# Designing a minibinder against YceI

A phenylalanine in an arginine-rich loop is the landmark of this site on the polyisoprenoid-binding protein YceI from Geodermatophilaceae. The binder is a 77-residue, three-helix miniprotein. All structures and binding outcomes here come from computation, not measurement.

Target: MTAPARAGSLAGTWTVSDSRTRVTFAVRNLGRPAHGSVTCSWGEVEIDGSGAPRRVTAELDLGSLDTGIARRDADLRKPSLLDSDRQPVMTWTADRFTWGDGRWTAEGVLRVRGTRAPLTVTGPVEVLRDGWIRVRGAGTLDRRTVGIRAPRFLIGRTVSIDIDAWLRRPCPA

Starting binder: DDAEIEALAKKQRAKWLARKAAGLDIDGDEDELDESERALQRLFIKRAAALRAQGQPDDFIYEFIKFLVKELEAAQQ

Structure prediction before any mutation:
């Protein structure tokens, strides 16, 4: 699989704009979707000379977790769930990428509260004229792999994850 | 409606005890809900919808459902 992007002109380290980037998720809760968001506080994408991504690292601030219900957000911070007061950052890293059908697929690992869960994200990439790359992606996660347990009649197993990331290279001096 | 919830909680408790005795995860590994789980889910959905129709805020509904789940788990002990 070869990268579709213009080679050489995209090479370098691209950083995630936290102000433009959105990470959202959804899970079934008693037949209805429960939506939430979390801030990506830091991230880097390394693009090689061929224009292909080589490595992605992202940090997500669990203190920013927002499901729209304050009491639910407080419960999720508990040691039995996300344990986010003691471990406020979860990380996602990917170093395996494939290109197909106009989309990048990034196979990565999510690390939260001392556990590791596979998380693959797939979506389109747009190279914009003003020096931005916009990456949209989707993936799914089994909530139990990150230690979130609940009665299955109450909370569905599959967490849908959606990413709208904006990347920029640092300006040369 | 309380009597129906109690009867379903009893059935669910028996199922969870049987799974525990078999060394299985109480949450279960199956994707599909069994008949008693579906019935309990319907009742919880109905109770949440009724509270929502009364204009109760989402925080209250969340806490109410938490209370019902806690009661179900206590019956499991």
């Amino acid at each position: 699989m070869t990268a579709p992007a213009r080679a050489g002109s995209l090479a370098g380290t691209w950083t995630v704009s936290d102000s433009r980037t959105r990470v959202t998720f959804a899970v079934r809760n008693l037949g209805r979707p429960a939506h939430g968001s979390v801030t990506c506080s830091w991230g880097e994408v390394e693009i090689d000379g061929s224009g292909a991504p080589r490595r992605v690292t992202a940090e997500l601030d669990l203190g920013s977790l927002d499901t729209g219900i304050a009491r639910r957000d407080a419960d999720l911070r508990k040691p039995s769930l996300l344990d986010s007061d003691r471990q406020p950052v979860m990380t996602w890293t990917a170093d395996r990428f494939t290109w197909g059908d106009g989309r990048w697929t990034a196979e990565g690992v999510l690390r939260v509260r001392g556990t590791r869960a596979p998380l693959t994200v797939t979506g389109p990439v747009e190279v914009l004229r003003d020096g931005w790359i916009r990456v949209r992606g989707a993936g799914t996660l089994d909530r139990r792999t990150v230690g979130i347990r609940a009665p299955r009649f109450l909370i569905g197993r599959t967490v849908s994850i959606d990413i709208d990331a904006w990347l920029r290279r640092p300006c040369p001096a | 409606d309380d009597a129906e919830i109690e009867a379903l909680a009893k059935k669910q408790r028996a199922k969870w005890l049987a799974r525990k005795a078999a060394g299985l995860d109480i949450d279960g590994d199956e994707d599909e809900l069994d008949e008693s789980e579906r019935a309990l889910q319907r009742l919880f959905i109905k109770r949440a919808a009724a509270l929502r129709a009364q204009g109760q805020p989402d925080d209250f509904i969340y806490e109410f459902i938490k209370f019902l789940v806690k009661e179900l788990e206590a019956a499991q002990q």

That landmark, the target's Phe153, initially meets binder Leu33, Leu40, Gln41, Phe44 and Leu72. An acidic binder loop faces nearby arginines, while helix 3 reaches the target's Arg71 and Asp75.

Each candidate makes substitutions in the reference, the best binder so far, and they carry forward only if it becomes the new reference. They come in threes, so individual explanations are inferences.

## p.Asp27Ala/p.Arg52Tyr/p.Asp59Tyr

What happens when three charged residues become neutral?

Result: A large predicted loss, with no reliable pose to interpret. Previously, the binder's loop residue Asp27 grazed the target, Arg52 in helix 2 lay against target Arg32, and Asp59 in helix 3 hydrogen-bonded to the backbone of target Ala70.

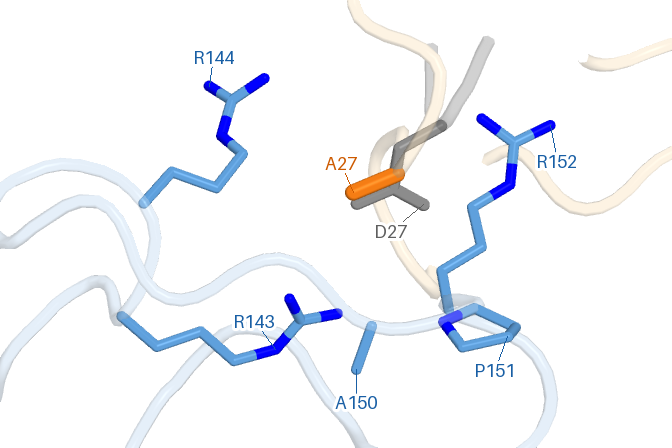
Position 27 for p.Asp27Ala, near target Arg143, Arg144 and Arg152, with the old side chain gray, the new one orange and target residues blue. In every panel, a dashed line is a polar contact in that particular model; the discussion ignores those that don't recur across predictions.

## p.Asp34Glu/p.Gln41Leu/p.Phe44Val

How does a longer loop acid fare with two aliphatic residues in helix 2?

Result: The candidate ranks far worse and cannot be placed confidently. Binder Asp34 was peripheral, but Gln41 hydrogen-bonded to the target's Phe153 backbone, which leucine's side chain cannot do. Valine probably covers target Leu30 and Phe153 less well than Phe44 did.

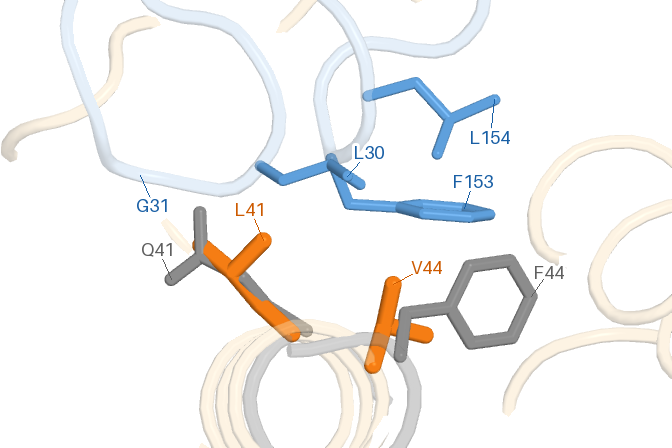
p.Gln41Leu/p.Phe44Val with target Leu30, Gly31, Phe153 and Leu154.

## p.Asp27Glu/p.Glu37Met/p.Tyr62His

What if the acidic loop, helix 2 and helix 3 all change?

Result: This is computed to be strongly unfavorable. No dependable pose emerges, leaving the effect of Glu27 unknown. Methionine cannot keep binder Glu37's salt bridge with target Arg152, and histidine may be too short to replace Tyr62, which lay across target Ile69, Arg71 and Arg72 and hydrogen-bonded to Asp75.

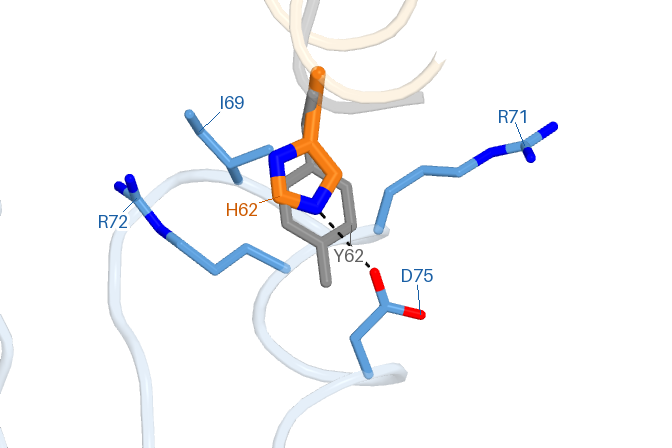
p.Tyr62His with target Ile69, Arg71, Arg72 and Asp75.

## p.Ile65Val/p.Val69Thr/p.Gln76Ile

How do three beta-branched replacements along helix 3 perform?

Result: A predicted gain makes this the new reference. Binder Val65 still touches target Leu30, and Thr69 rests on target Leu154, which valine only brushed. Where Gln76 had no stable partner, Ile76 covers target Ala150 and Pro151.

The pose shifts, bringing binder Trp16 onto target Pro151 and Phe153 as Asp59 lets go of target Ala70 and Arg71. Wider nonpolar coverage of the loop plausibly outweighs that loss.

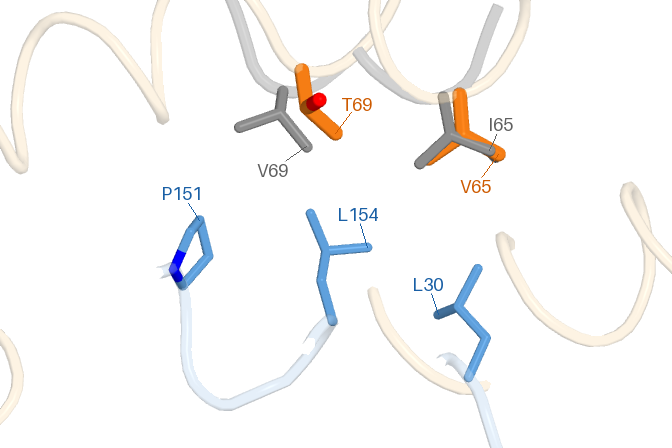
p.Ile65Val/p.Val69Thr with target Leu30, Pro151 and Leu154.

## p.Ile45Asn/p.Lys66Arg/p.Thr69Ile

What comes of making helix 2 more polar while enlarging two helix 3 residues?

Result: The combination underperforms in silico. Binder Arg66 keeps the salt bridge to target Asp75, and Ile69 still meets target Leu154. Asn45 trades packing against target Leu30 for a backbone hydrogen bond, perhaps a poor exchange beside a hydrophobic side chain.

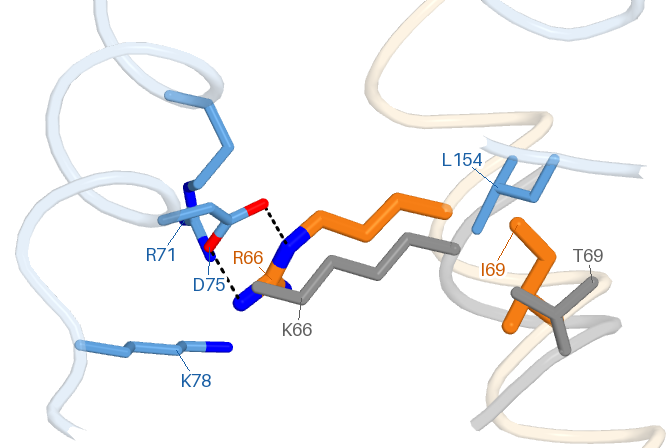
p.Lys66Arg/p.Thr69Ile with target Arg71, Asp75, Lys78 and Leu154.

## p.Glu37Thr/p.Leu72Arg/p.Glu73Gln

What follows from removing two helical acids and adding an arginine?

Result: These substitutions are expected to hurt badly. In a shifted pose, binder Thr37 lacks the salt bridge to target Arg152, while Arg72 and Gln73 lose their predecessors' contacts with target Phe153 and Pro151. Arginine seems ill-suited to a nonpolar patch ringed by positive charge.

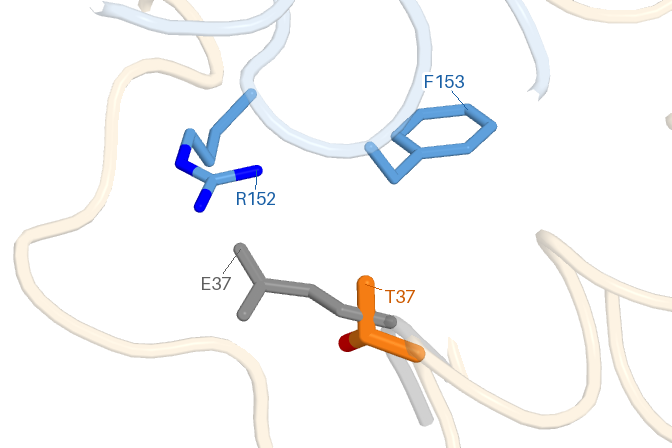
p.Glu37Thr with target Arg152 and Phe153.

## p.Asp27Lys/p.Leu33Trp/p.Lys66Tyr

How does a charge reversal in the loop combine with two new aromatics?

Result: It ranks much worse. Binder Lys27 forfeits the reference's salt bridges to target Arg143 and Arg157, and Tyr66 forfeits the one to Asp75. The pose moves, and bulky Trp33 fails to reproduce leucine's fit against target Arg152 and Phe153.

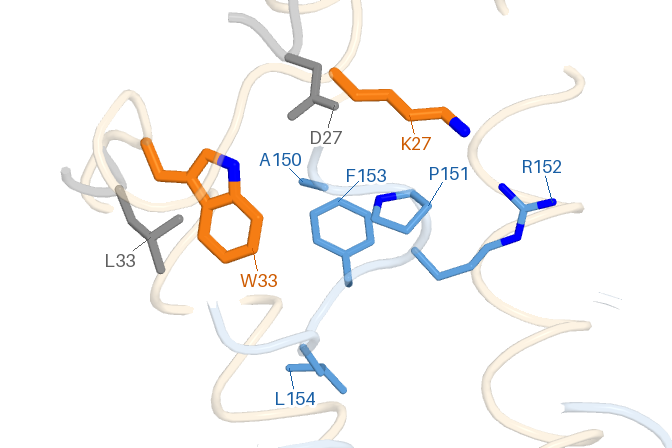
p.Asp27Lys/p.Leu33Trp near target Arg152, Phe153 and Leu154, with the old binder laid onto the new pose.

## p.Asp59Arg/p.Leu72Ile/p.Ile76Val

How does helix 3 respond to a charge reversal and two conservative swaps?

Result: The outcome is a predicted loss. Binder position 59 stays marginal, and Ile72 still touches target Phe153. Val76, however, no longer holds target Ala150 and Pro151, suggesting that one carbon of reach matters here.

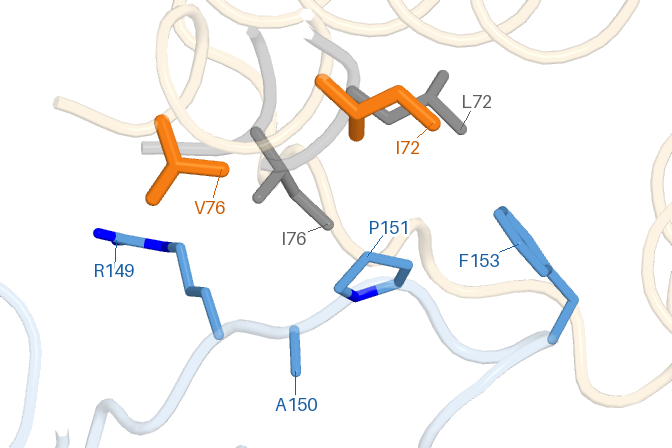
p.Ile76Val/p.Leu72Ile with target Arg149, Ala150, Pro151 and Phe153.

## p.Trp16Phe/p.Asp27Ser/p.Lys66Leu

What about a smaller aromatic in helix 1 and two fewer charges?

Result: This is computed to be unfavorable. Binder Phe16 misses target Pro151 and Phe153, which tryptophan reached. Ser27 gives up the arginine salt bridges, and Leu66 cannot pair with target Asp75. Any of these could contribute.

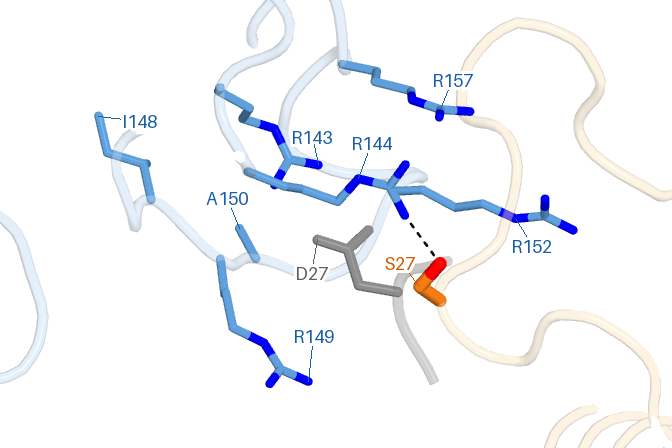
p.Asp27Ser with nearby target residues including Arg143, Arg144 and Arg157.

## p.Phe44His/p.Gln56Ile/p.Ile76Asn

What if two helical positions turn polar and a loop position turns nonpolar?

Result: The candidate underperforms severely in silico, and the pose shifts. Binder His44 still touches target Leu30, Phe153 and Leu154, but a polar ring probably suits them less. Asn76 abandons target Ala150 and Pro151, while position 56 remains out of contact.

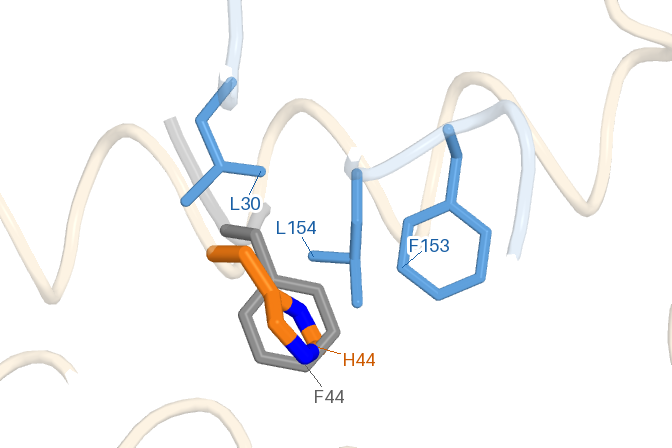
p.Phe44His with target Leu30, Phe153 and Leu154.

## p.Asp27Glu/p.Glu30Gly/p.Gln56Lys

How do three substitutions confined to loops fare?

Result: They outperform in silico and form the new reference. Binder Glu27 keeps the salt bridge to target Arg157 and, though it drops Arg143, now lies against Pro151 and Arg152, hydrogen-bonding with the latter. Gly30 preserves the backbone bonds to target Arg152 and Arg157, which need no side chain. Lys56 makes no lasting contact.

Glu27 also appeared in an earlier, unfavorable candidate, so its value may depend on its companions.

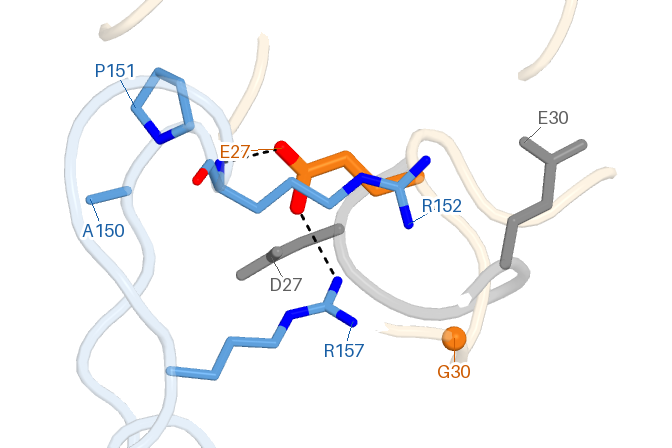
p.Asp27Glu/p.Glu30Gly near target Pro151, Arg152 and Arg157, with the old binder laid onto the new pose.

## p.Gly30Asp/p.Phe44Trp/p.Arg52Glu

What do two more acids and a larger ring in helix 2 bring?

Result: A large loss is predicted. Yet binder Asp30 and Glu52 form salt bridges with target Arg152 and Arg32, and Trp44 adds contact with target Leu154. Binder Glu27 and Ile76 each lose a backbone hydrogen bond, so the bigger ring may disturb the fit, but the contacts do not explain so steep a drop.

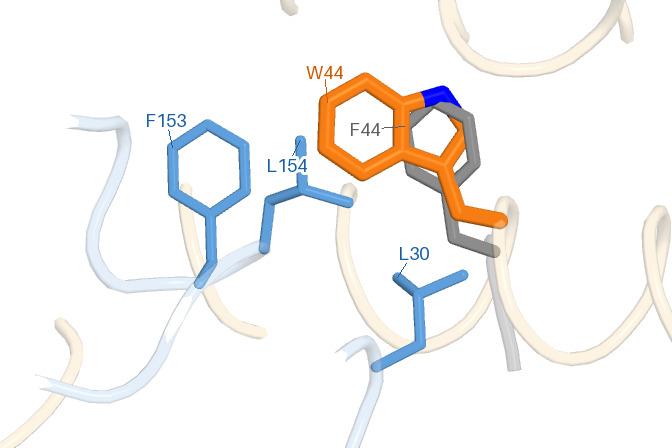
p.Phe44Trp with target Leu30, Phe153 and Leu154.

## p.Glu27His/p.Asp31Glu/p.Asp59Asn

What happens when two acids are neutralized and a third is lengthened?

Result: The design ranks worse. Binder His27 settles on target Ala150 and Pro151, and both it and Glu31 lack the earlier salt bridges to target Arg157. Asn59's new hydrogen bonds to the target backbone at Ala70 and Arg71 apparently cannot compensate.

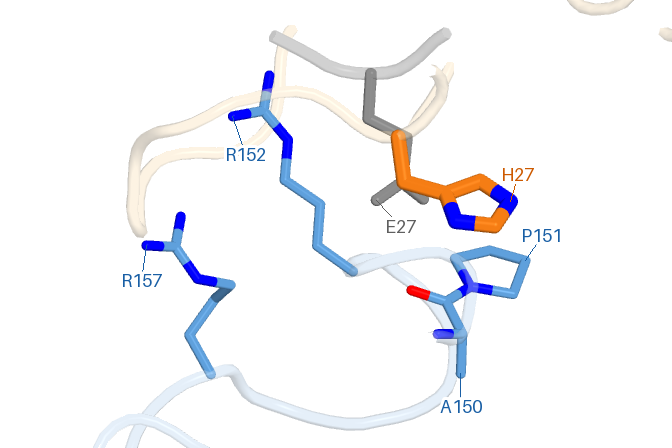
p.Glu27His with target Ala150, Pro151, Arg152 and Arg157.

## p.Leu33Ala/p.Phe44Met/p.Lys66His

How does the binder respond to changes in its acidic loop and two helices?

Result: The set is expected to hurt. Binder Ala33 and Met44 both lose contact with target Phe153, probably leaving its ring less covered. His66 only skims target Asp75, where lysine made a salt bridge.

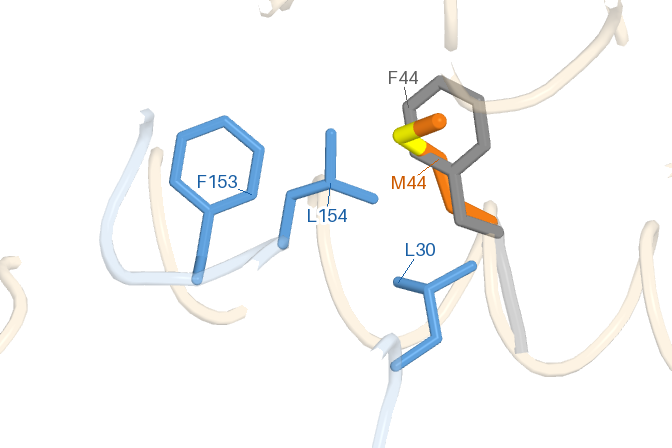
p.Phe44Met with target Leu30, Phe153 and Leu154.

## p.Glu27Phe/p.Phe44Tyr/p.Thr69Met

What is the effect of three larger, uncharged side chains?

Result: Another predicted loss. Binder Tyr44 keeps phenylalanine's partners, and Met69 extends to target Pro151 and Phe153. Phe27 lies along target residues 149 to 151 but surrenders the bonds to Arg152 and Arg157, which extra packing seems not to replace.

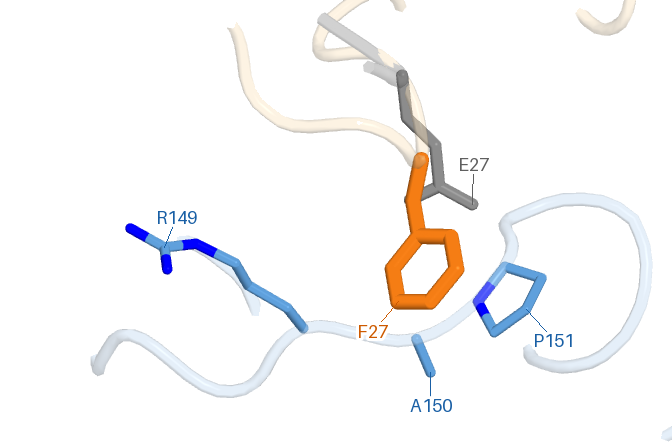
p.Glu27Phe near target Arg149, Ala150 and Pro151, with the old binder laid onto the new pose.

## p.Asp29Glu/p.Asp34Thr/p.Glu73Val

What comes of exchanging two loop acids and one in helix 3?

Result: The trio is computed to be favorable and becomes the reference. Binder Glu29 and Thr34 remain peripheral. Val73 meets target Pro151 as glutamate did, but may be a better match for its nonpolar ring. Binder Gln77 also gains packing against target Arg149.

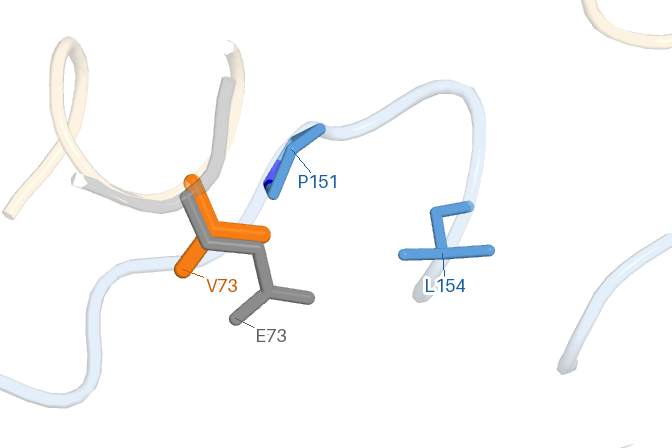
p.Glu73Val with target Pro151 and Leu154.

## p.Pro57Ser/p.Asp59Ala/p.Leu68Met

What about substitutions in helix 3 and the loop before it?

Result: The ranking is essentially unchanged, so the reference stays. Binder positions 57 and 68 make no sustained target contact, and 59 only brushes target Ile69 with either side chain, consistent with a neutral outcome.

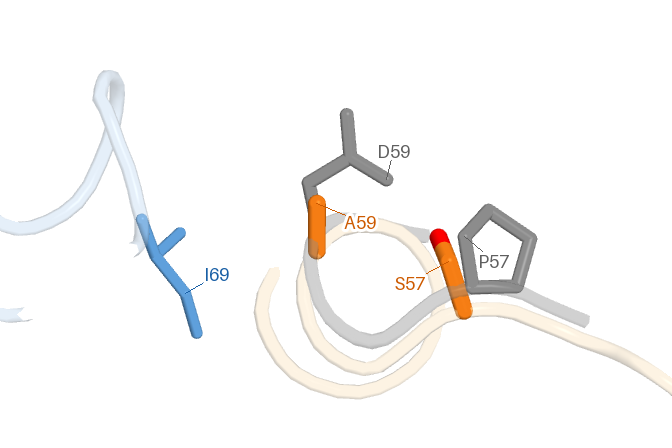
p.Asp59Ala/p.Pro57Ser with target Ile69.

## p.Lys10Ala/p.Arg47Lys/p.Leu68Met

How does one mild substitution in each helix perform?

Result: It ranks far worse. None of these positions holds the target before or after, yet binder Glu27 loses contacts with target Arg152 and Arg157. Met68 was tolerated in the previous candidate, so Ala10 or Lys47 may act indirectly, though the contacts do not show how.

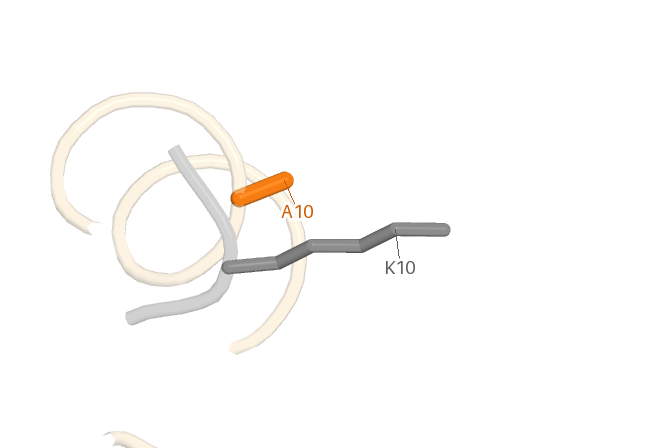
p.Lys10Ala, with the old binder laid onto the new pose and no target residue close enough to draw.

## What this target wants

The best design combines p.Ile65Val/p.Val69Thr/p.Gln76Ile, p.Asp27Glu/p.Glu30Gly/p.Gln56Lys and p.Asp29Glu/p.Asp34Thr/p.Glu73Val. It ranks far better than the start, with a confidently predicted interface.

Final binder: DDAEIEALAKKQRAKWLARKAAGLDIEGEGDELTESERALQRLFIKRAAALRAQGKPDDFIYEFVKFLTKELVAAIQ

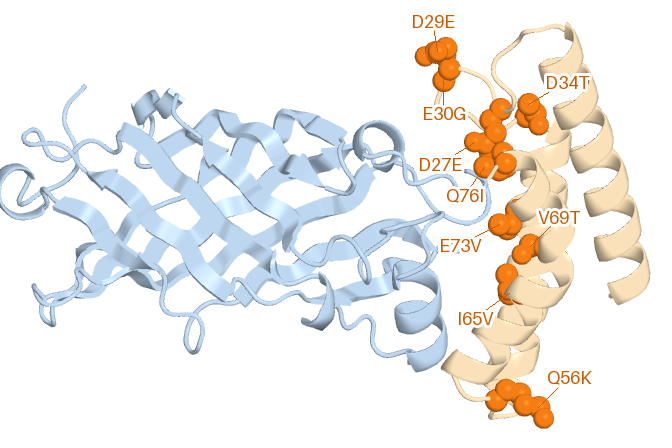
The final complex, with the target pale blue, the binder pale orange and side chains that differ from the start as orange spheres.

The predictions favor a largely nonpolar surround for the target's Phe153, built from binder Trp16, Leu33, Leu40, Phe44 and Leu72, with Gln41 bonding to its backbone. Binder Val73 and Ile76 cover target Pro151, Thr69 meets Leu154, and Ile45 and Val65 meet Leu30.

Around that core, they favor specific polar pairings: binder Glu27 and Asp31 with target Arg157, Glu37 with Arg152, and Tyr62 and Lys66 with Asp75. Backbone bonds from the binder's loop complete the hold on target Arg152.

They disfavor replacing binder Phe44, shortening Ile76, removing the acid at 27 or putting a positive charge at 72, although each was tested only alongside other substitutions. Extra salt bridges do not guarantee a predicted gain, and positions away from the interface are not automatically safe to change.